Interviewer: The target is the terminase small subunit: MSEVTELENQKDQYKELIATRDAIKRLESNPDFKKVIIDQYCIKECARYIGVAGDPAVSKEDRDLALEMGKAGQHLKRWLNVSIRMGDHAENELPELENAITEVQSQSGE

The starting minibinder is: DDEFAELIEEAEEFLEEYEEDPDDDGYEKAEELVAKLVDFLAEVADEDFDDDFDDDDFDDDESDEIIDIATNAAIKLVEVLAK

Predicted structure:
């Protein structure tokens, strides 16, 4: 029973990861979010800031700030991508987890 | 597609060589690679509205991976320049 409870908790965690993935995909399917946040902030502005950070004609203080701004866009994009991959992984593992729950239930019952 | 793969490979090879021998004339190469990567990323962001290239051959997930690789390489190169 304790072991089944732990596996059921893990199943709930996997379902939360899947729900987060689905919510992110709904956000990214919104044209304004895709264009303004993903394409502009996370990609186009990020690239522009990286270019400033690599420009030797720009002062060190401004290059350092620009690198921070570029990293901010990259970090958001990466977090979104990682969260989607975690949901995909949880979805792929869910059948095996269900089988493990069934197996443990069989061992404790008949 | 071919030009992007070559640029990424060149950037990754430079970064590997720099880890082993940081004191060379590689700063000029790093600046060149950063500029090329930044230009490519800007083109990819603008081409999001474009034509045949993005239909069934590339979906959003594949484009995201390519962009992540290029962005990470560009940031690592800038960190080389900052040292």
């Amino acid at each position: 029973m304790s072991e089944v409870t732990e596996l059921e908790n893990q199943k709930d965690q996997y379902k939360e990861l899947i729900a987060t993935r689905d919510a992110i995909k709904r956000l990214e399917s919104n044209p304004d979010f895709k264009k303004v946040i993903i394409d502009q902030y996370c990609i186009k502005e990020c690239a522009r800031y990286i270019g400033v950070a690599g420009d030797p004609a720009v002062s060190k203080e401004d290059r350092d700030l620009a690198l921070e701004m570029g990293k901010a866009g990259q970090h958001l994009k990466r977090w979104l991508n990682v969260s989607i991959r975690m949901g995909d992984h949880a979805e792929n593992e869910l059948p095996e987890l269900e089988n493990a729950i069934t197996e443990v239930q069989s061992q404790s019952g008949e | 597609d071919d030009e992007f793969a070559e640029l990424i490979e060149e950037a990754e090879e430079f970064l590997e060589e720099y880890e082993e021998d940081p004191d060379d004339d590689g700063y000029e190469k790093a600046e060149e690679l950063v500029a090329k990567l930044v230009d490519f990323l800007a083109e990819v962001a603008d081409e999001d509205f474009d034509d045949d290239f993005d239909d069934d051959d590339f979906d959003d997930d594949e484009s995201d991976e390519i962009i992540d690789i290029a962005t990470n390489a560009a940031i690592k190169l800038v960190e080389v320049l900052a040292k």

None of these binders has been made or tested, so all structures and outcomes are predictions.

The first step substitutes T71E and N72Y in the binder. What happens?

Designer: The pair is expected to reduce affinity sharply. On binder helix 3, T71 rests against target Q74, while N72 only grazes target Q74 and R78. The variant cannot be placed reliably on the target, and the two effects cannot be separated. The starting design remains the reference, meaning the best design so far.

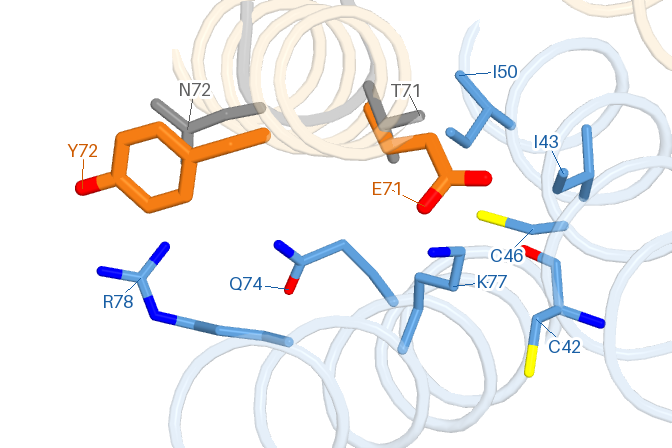
T71E and N72Y near target I43, Q74 and R78, with old side chains gray, new ones orange and target residues blue. Here and below, any dashes link polar atoms that lie close in one sampled model; the discussion ignores those that don't recur across predictions.

Interviewer: What about D48L, F49S, N72S and V80A?

Designer: Predicted affinity falls, so the reference stays. Binder position 48 sheds a like-charge pairing with target D39, but trades its salt bridge to target K34 for a backbone hydrogen bond. S49 only brushes target D39, and position 80 makes no steady contact. S72 gains hydrogen bonds to target Q74 and R78, while binder I75 shifts from target Q74 to L67. The new bonds apparently do not cover the losses.

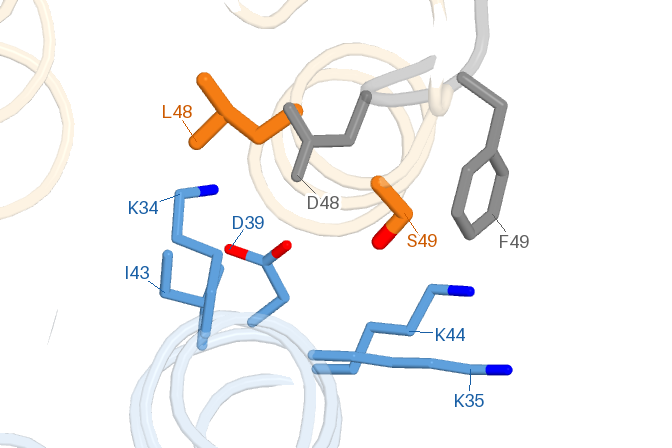
D48L and F49S beside target K34, K35 and D39.

Interviewer: How do E31R and A74F fare?

Designer: A large reduction in affinity is expected, and neither is kept. In the reference, E31 lies against target P56 and A74 against target I50. The variant has no dependable bound structure. Phenylalanine may crowd a space suited to alanine, though the charge reversal could also matter.

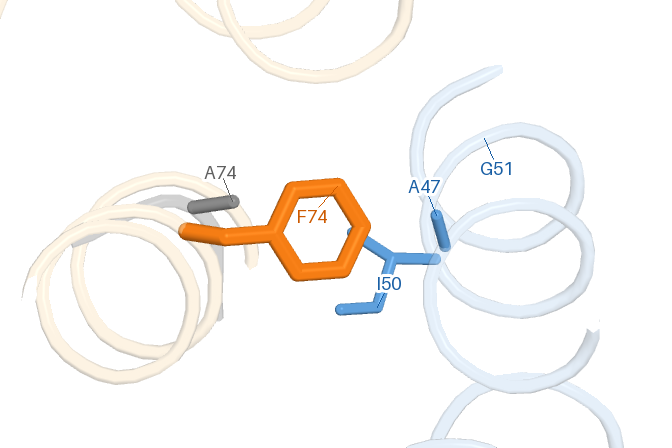
A74F overlaid on the reference pose, with target A47, I50 and G51.

Interviewer: And I67P with E79M?

Designer: These are also predicted to reduce affinity greatly and are dropped. Binder I67 touches target I43, and E79 forms a salt bridge with target K71. No convincing complex emerges afterward. Proline tends to break helices and methionine cannot form the ion pair, so either could be responsible.

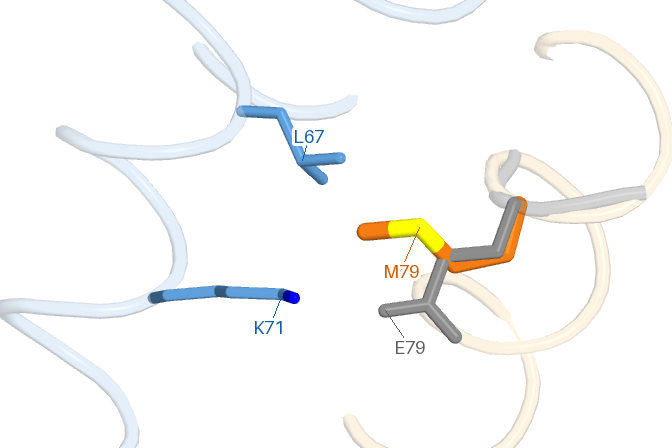
E79M superimposed on the reference pose, near target L67 and K71.

Interviewer: The next step combines D64Y, D68L, I75F and V78W.

Designer: Expected affinity drops steeply, leaving the reference unchanged. The two aspartates pair with target K77 and R78. I75 sits against target I50, K71 and Q74, and V78 against target A53 and L67. Removing salt bridges while enlarging packed side chains plausibly spoils the fit of helix 3, but the variant's placement is too uncertain to tell.

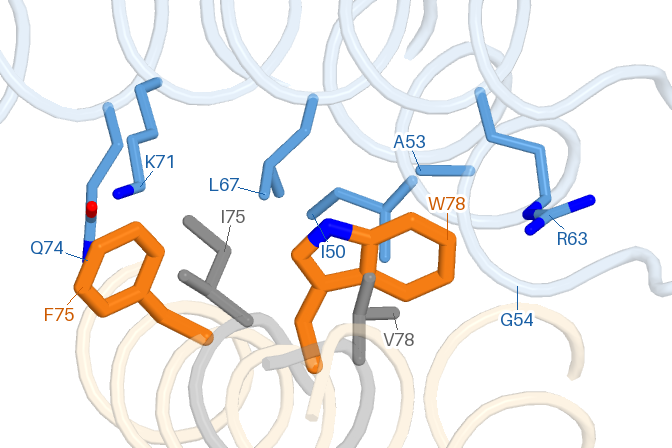
V78W and I75F laid onto the reference pose, among target I50, A53, L67 and K71.

Interviewer: What comes of D1S and T71F?

Designer: They are expected to enhance affinity, and this becomes the reference. Where threonine reaches only target Q74, F71 nestles against I43, C46, A47 and I50 as well. Binder L81 also gains contact with target G54, although D68 loses its bridge to target R78 and I75 leaves target Q74. Position 1 has no steady contact, so the likely explanation is the aromatic ring covering a hydrophobic patch, though T71F is not assessed alone.

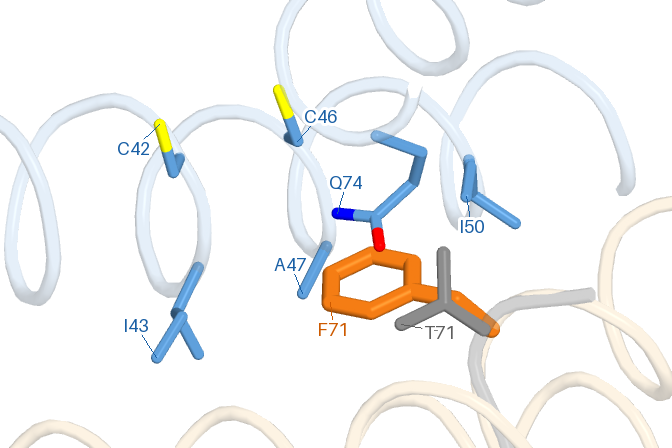
T71F among target I43, C46, A47, I50 and Q74.

Interviewer: From there, what do V38I and V78Y do?

Designer: They are predicted to reduce affinity severely and are discarded. V38, on binder helix 2, fits against target A47, I50 and G51, and V78 meets target A53 and L67. Alanine and glycine let helices approach closely, so extra bulk may not fit. Without a reliable model of the variant complex, that remains an inference.

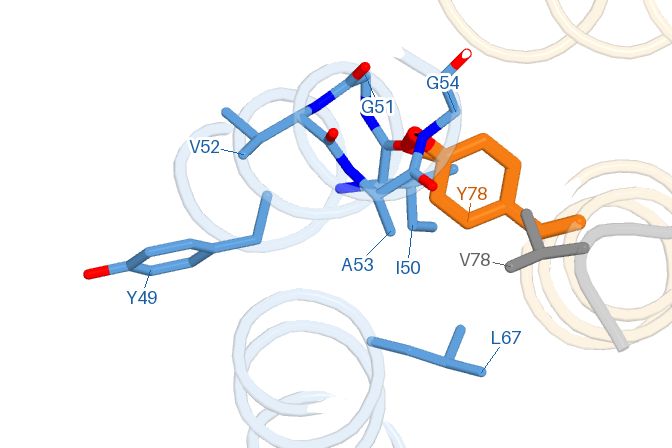
V78Y near target I50, A53, G54 and L67.

Interviewer: And V78A together with L81E?

Designer: Modelled affinity is again far lower, so the reference holds. Alanine offers less surface than V78 to target A53 and L67, and glutamate puts a charge where L81 meets target G54. No trustworthy binding arrangement appears. Lost packing is plausible, but this step cannot apportion the blame.

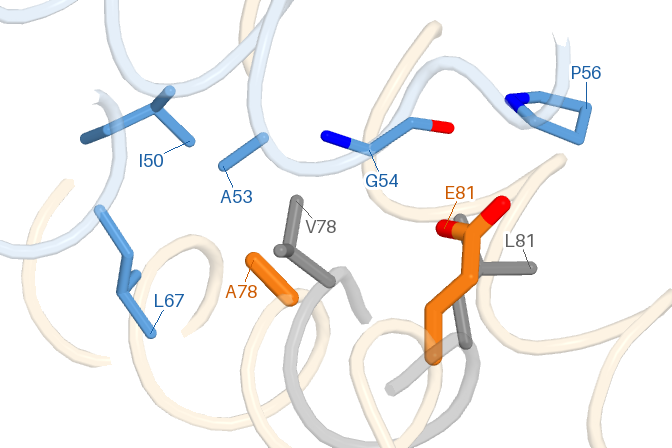
V78A and L81E with target A53, G54, P56 and L67.

Interviewer: What about E9S, V34I, V44I and I69R?

Designer: An enhancement in affinity is predicted, and all four enter the reference. V34 only skims target I50, whereas the longer I34 settles against target G54. The other positions make no steady target contact before or after. The added packing may help, although indirect effects from the others cannot be excluded.

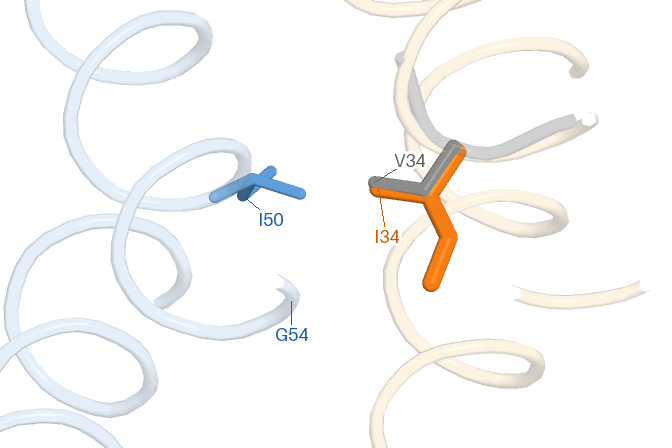
V34I beside target I50 and G54.

Interviewer: How does the binder respond to D48R and E65D?

Designer: These are expected to enhance affinity further, and both carry forward. D48 sits against target D39, acid beside acid. Arginine keeps that contact and turns a likely repulsion into a salt bridge, the probable source of the gain, since position 65 has no steady contact. Binder D46 and I67 also gain packing on target K44 and I43 respectively, and D68 replaces D64 as the partner of target K77.

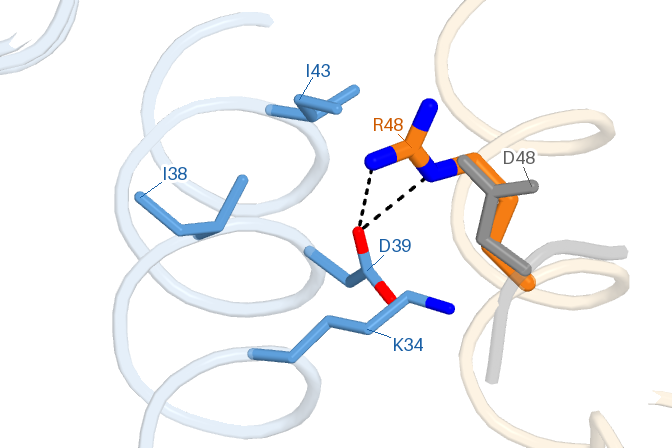
D48R near target K34, I38, D39 and I43.

Interviewer: Take E31F, F49W, I67F and E79D.

Designer: Computed affinity falls a long way, and none is retained. The original residues meet target P56, K35, I43 and K71, respectively. Larger rings might crowd the interface, and the shorter aspartate might struggle to reach target K71. The variant has no credible docked position, so the cause stays open.

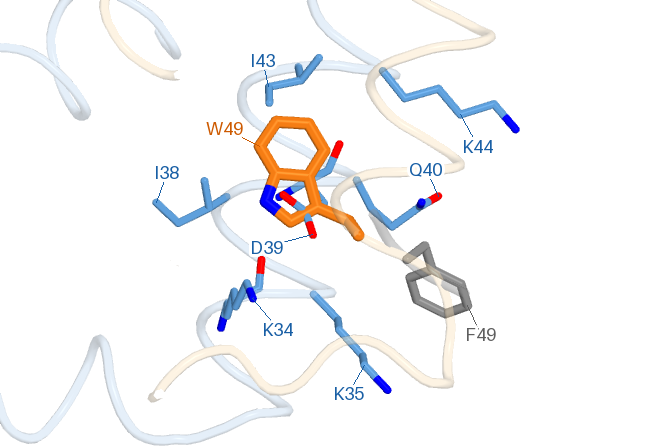
F49W overlaid on the reference pose, with target K35, D39 and Q40.

Interviewer: What follows from A5D and A45S?

Designer: They are expected to reduce affinity, so the reference stands. Position 5 makes no steady contact. S45 keeps alanine's contacts with target I43 and K44 and adds a hydrogen bond to the backbone of target D39. However, binder L41 loses its packing on target I43, and D46 its packing on target K44. A polar group here may unsettle its neighbors.

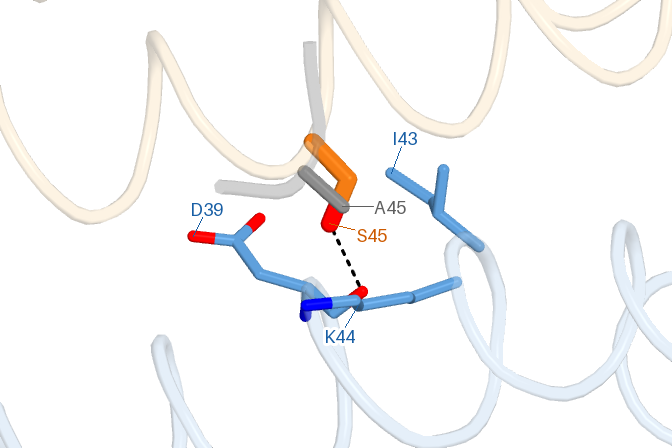
A45S beside target D39, I43 and K44.

Interviewer: And V38Q with A45N?

Designer: The prediction is much weaker binding, and the pair is set aside. Q38 still meets target A47 and G51 but loses I50, while N45 leaves target I43 and K44 for D39. The binder shifts, separating its D46 from target K44 and costing R48 its packing on target D39. Larger polar residues seem poorly suited to this closely fitted face.

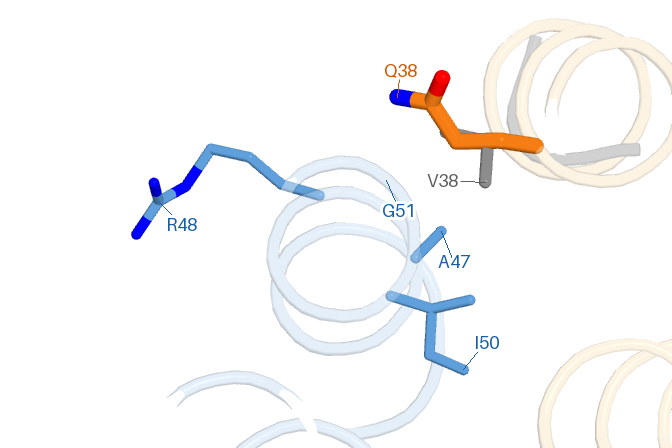
V38Q with target A47, R48, I50 and G51.

Interviewer: What happens with R48K and D54M?

Designer: Affinity is predicted to decline, so neither is adopted. K48 lies against target D39 and I43 but lacks the salt bridge, and loop position 54 stays out of steady contact. Binder L41 and I67 lose packing on target I43, as does D46 on target K44. Positive charge alone seems insufficient; arginine's reach and broad, hydrogen-bonding tip may matter.

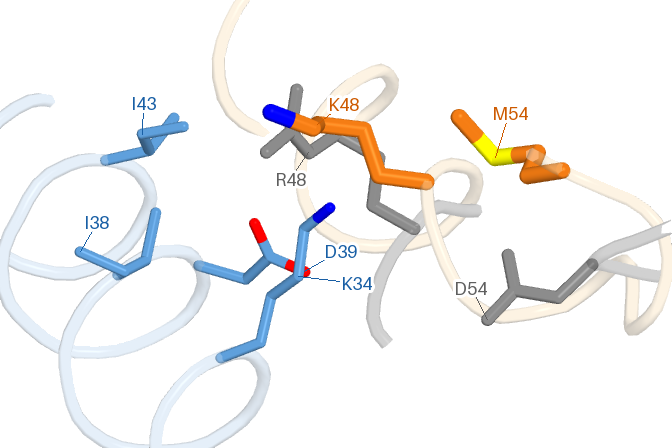
R48K and D54M, shown with target K34, I38, D39 and I43.

Interviewer: How about D51F and F71E?

Designer: That is expected to reduce affinity drastically, and the reference is kept. Loop residue D51 hardly reaches target K35, whereas F71 covers the hydrophobic patch around target C46. The variant finds no reliable fit. Burying a charge there would be costly, which also fits the earlier T71E result, although both steps include another substitution.

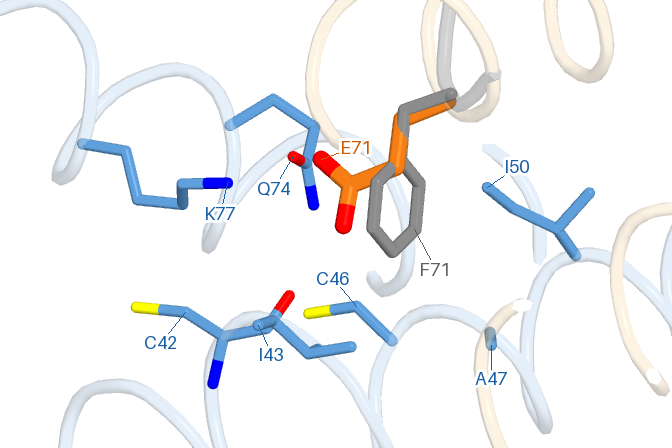
F71E superimposed on the reference pose, among target I43, C46, A47, I50 and Q74.

Interviewer: And F49Y with L81E?

Designer: Predicted affinity is essentially unchanged, so the reference stays. Y49 keeps contact with target K35 and adds Q40, and binder D52 gains a salt bridge to target K35. E81 gives up leucine's contact with target G54. Gains and losses may cancel, or both may be small. Tolerance of L81E here suggests that V78A is the greater problem in their earlier pairing.

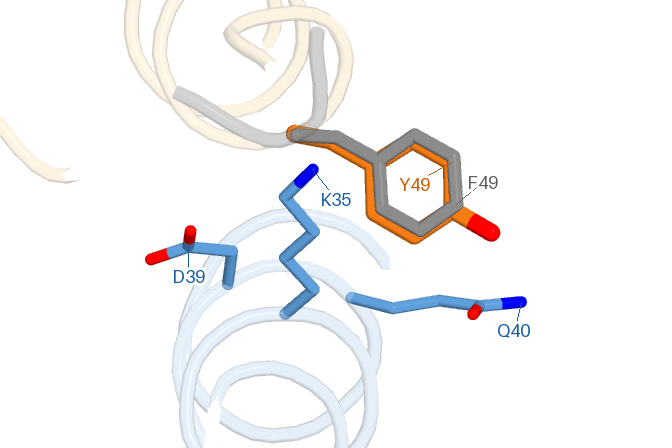
F49Y near target K35, D39 and Q40.

Interviewer: Which design comes out best overall?

Designer: The one carrying D1S, E9S, V34I, V44I, D48R, E65D, I69R and T71F. It is expected to bind far better than the start, and its interface is modelled with confidence.

Its sequence is: SDEFAELISEAEEFLEEYEEDPDDDGYEKAEELIAKLVDFLAEIADERFDDDFDDDDFDDDESDDIIDRAFNAAIKLVEVLAK

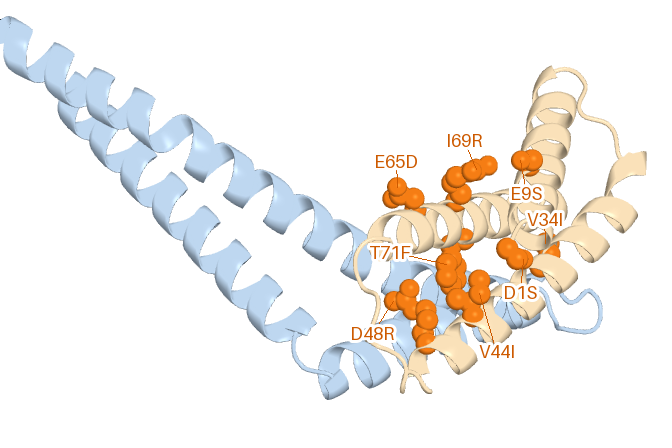
The whole final complex, with the target pale blue, the binder pale orange and side chains that differ from the start as orange spheres.

Interviewer: What does this target want from a binder?

Designer: The predictions favor a hydrophobic center on binder helices 2 and 3, with phenylalanine at 71 covering target I43, C46, A47 and I50. Around it they favor compact nonpolar residues at V38, A45 and V78, supported by L41, I67 and I75. L81, at the edge, appears more negotiable.

Around that center, they favor complementary charges: binder R48 with target D39, D46 with target K44, D68 with target K77, and E79 with target K71. Arginine looks preferable to lysine at 48.

They disfavor an acid at binder position 71, polar replacements at 38 and 45, large rings at 74 or 78, shrinking V78, and proline within helix 3. Because the substitutions come in groups, each preference is an inference, but new hydrogen bonds repeatedly fail to improve predicted affinity when existing packing or salt bridges are lost.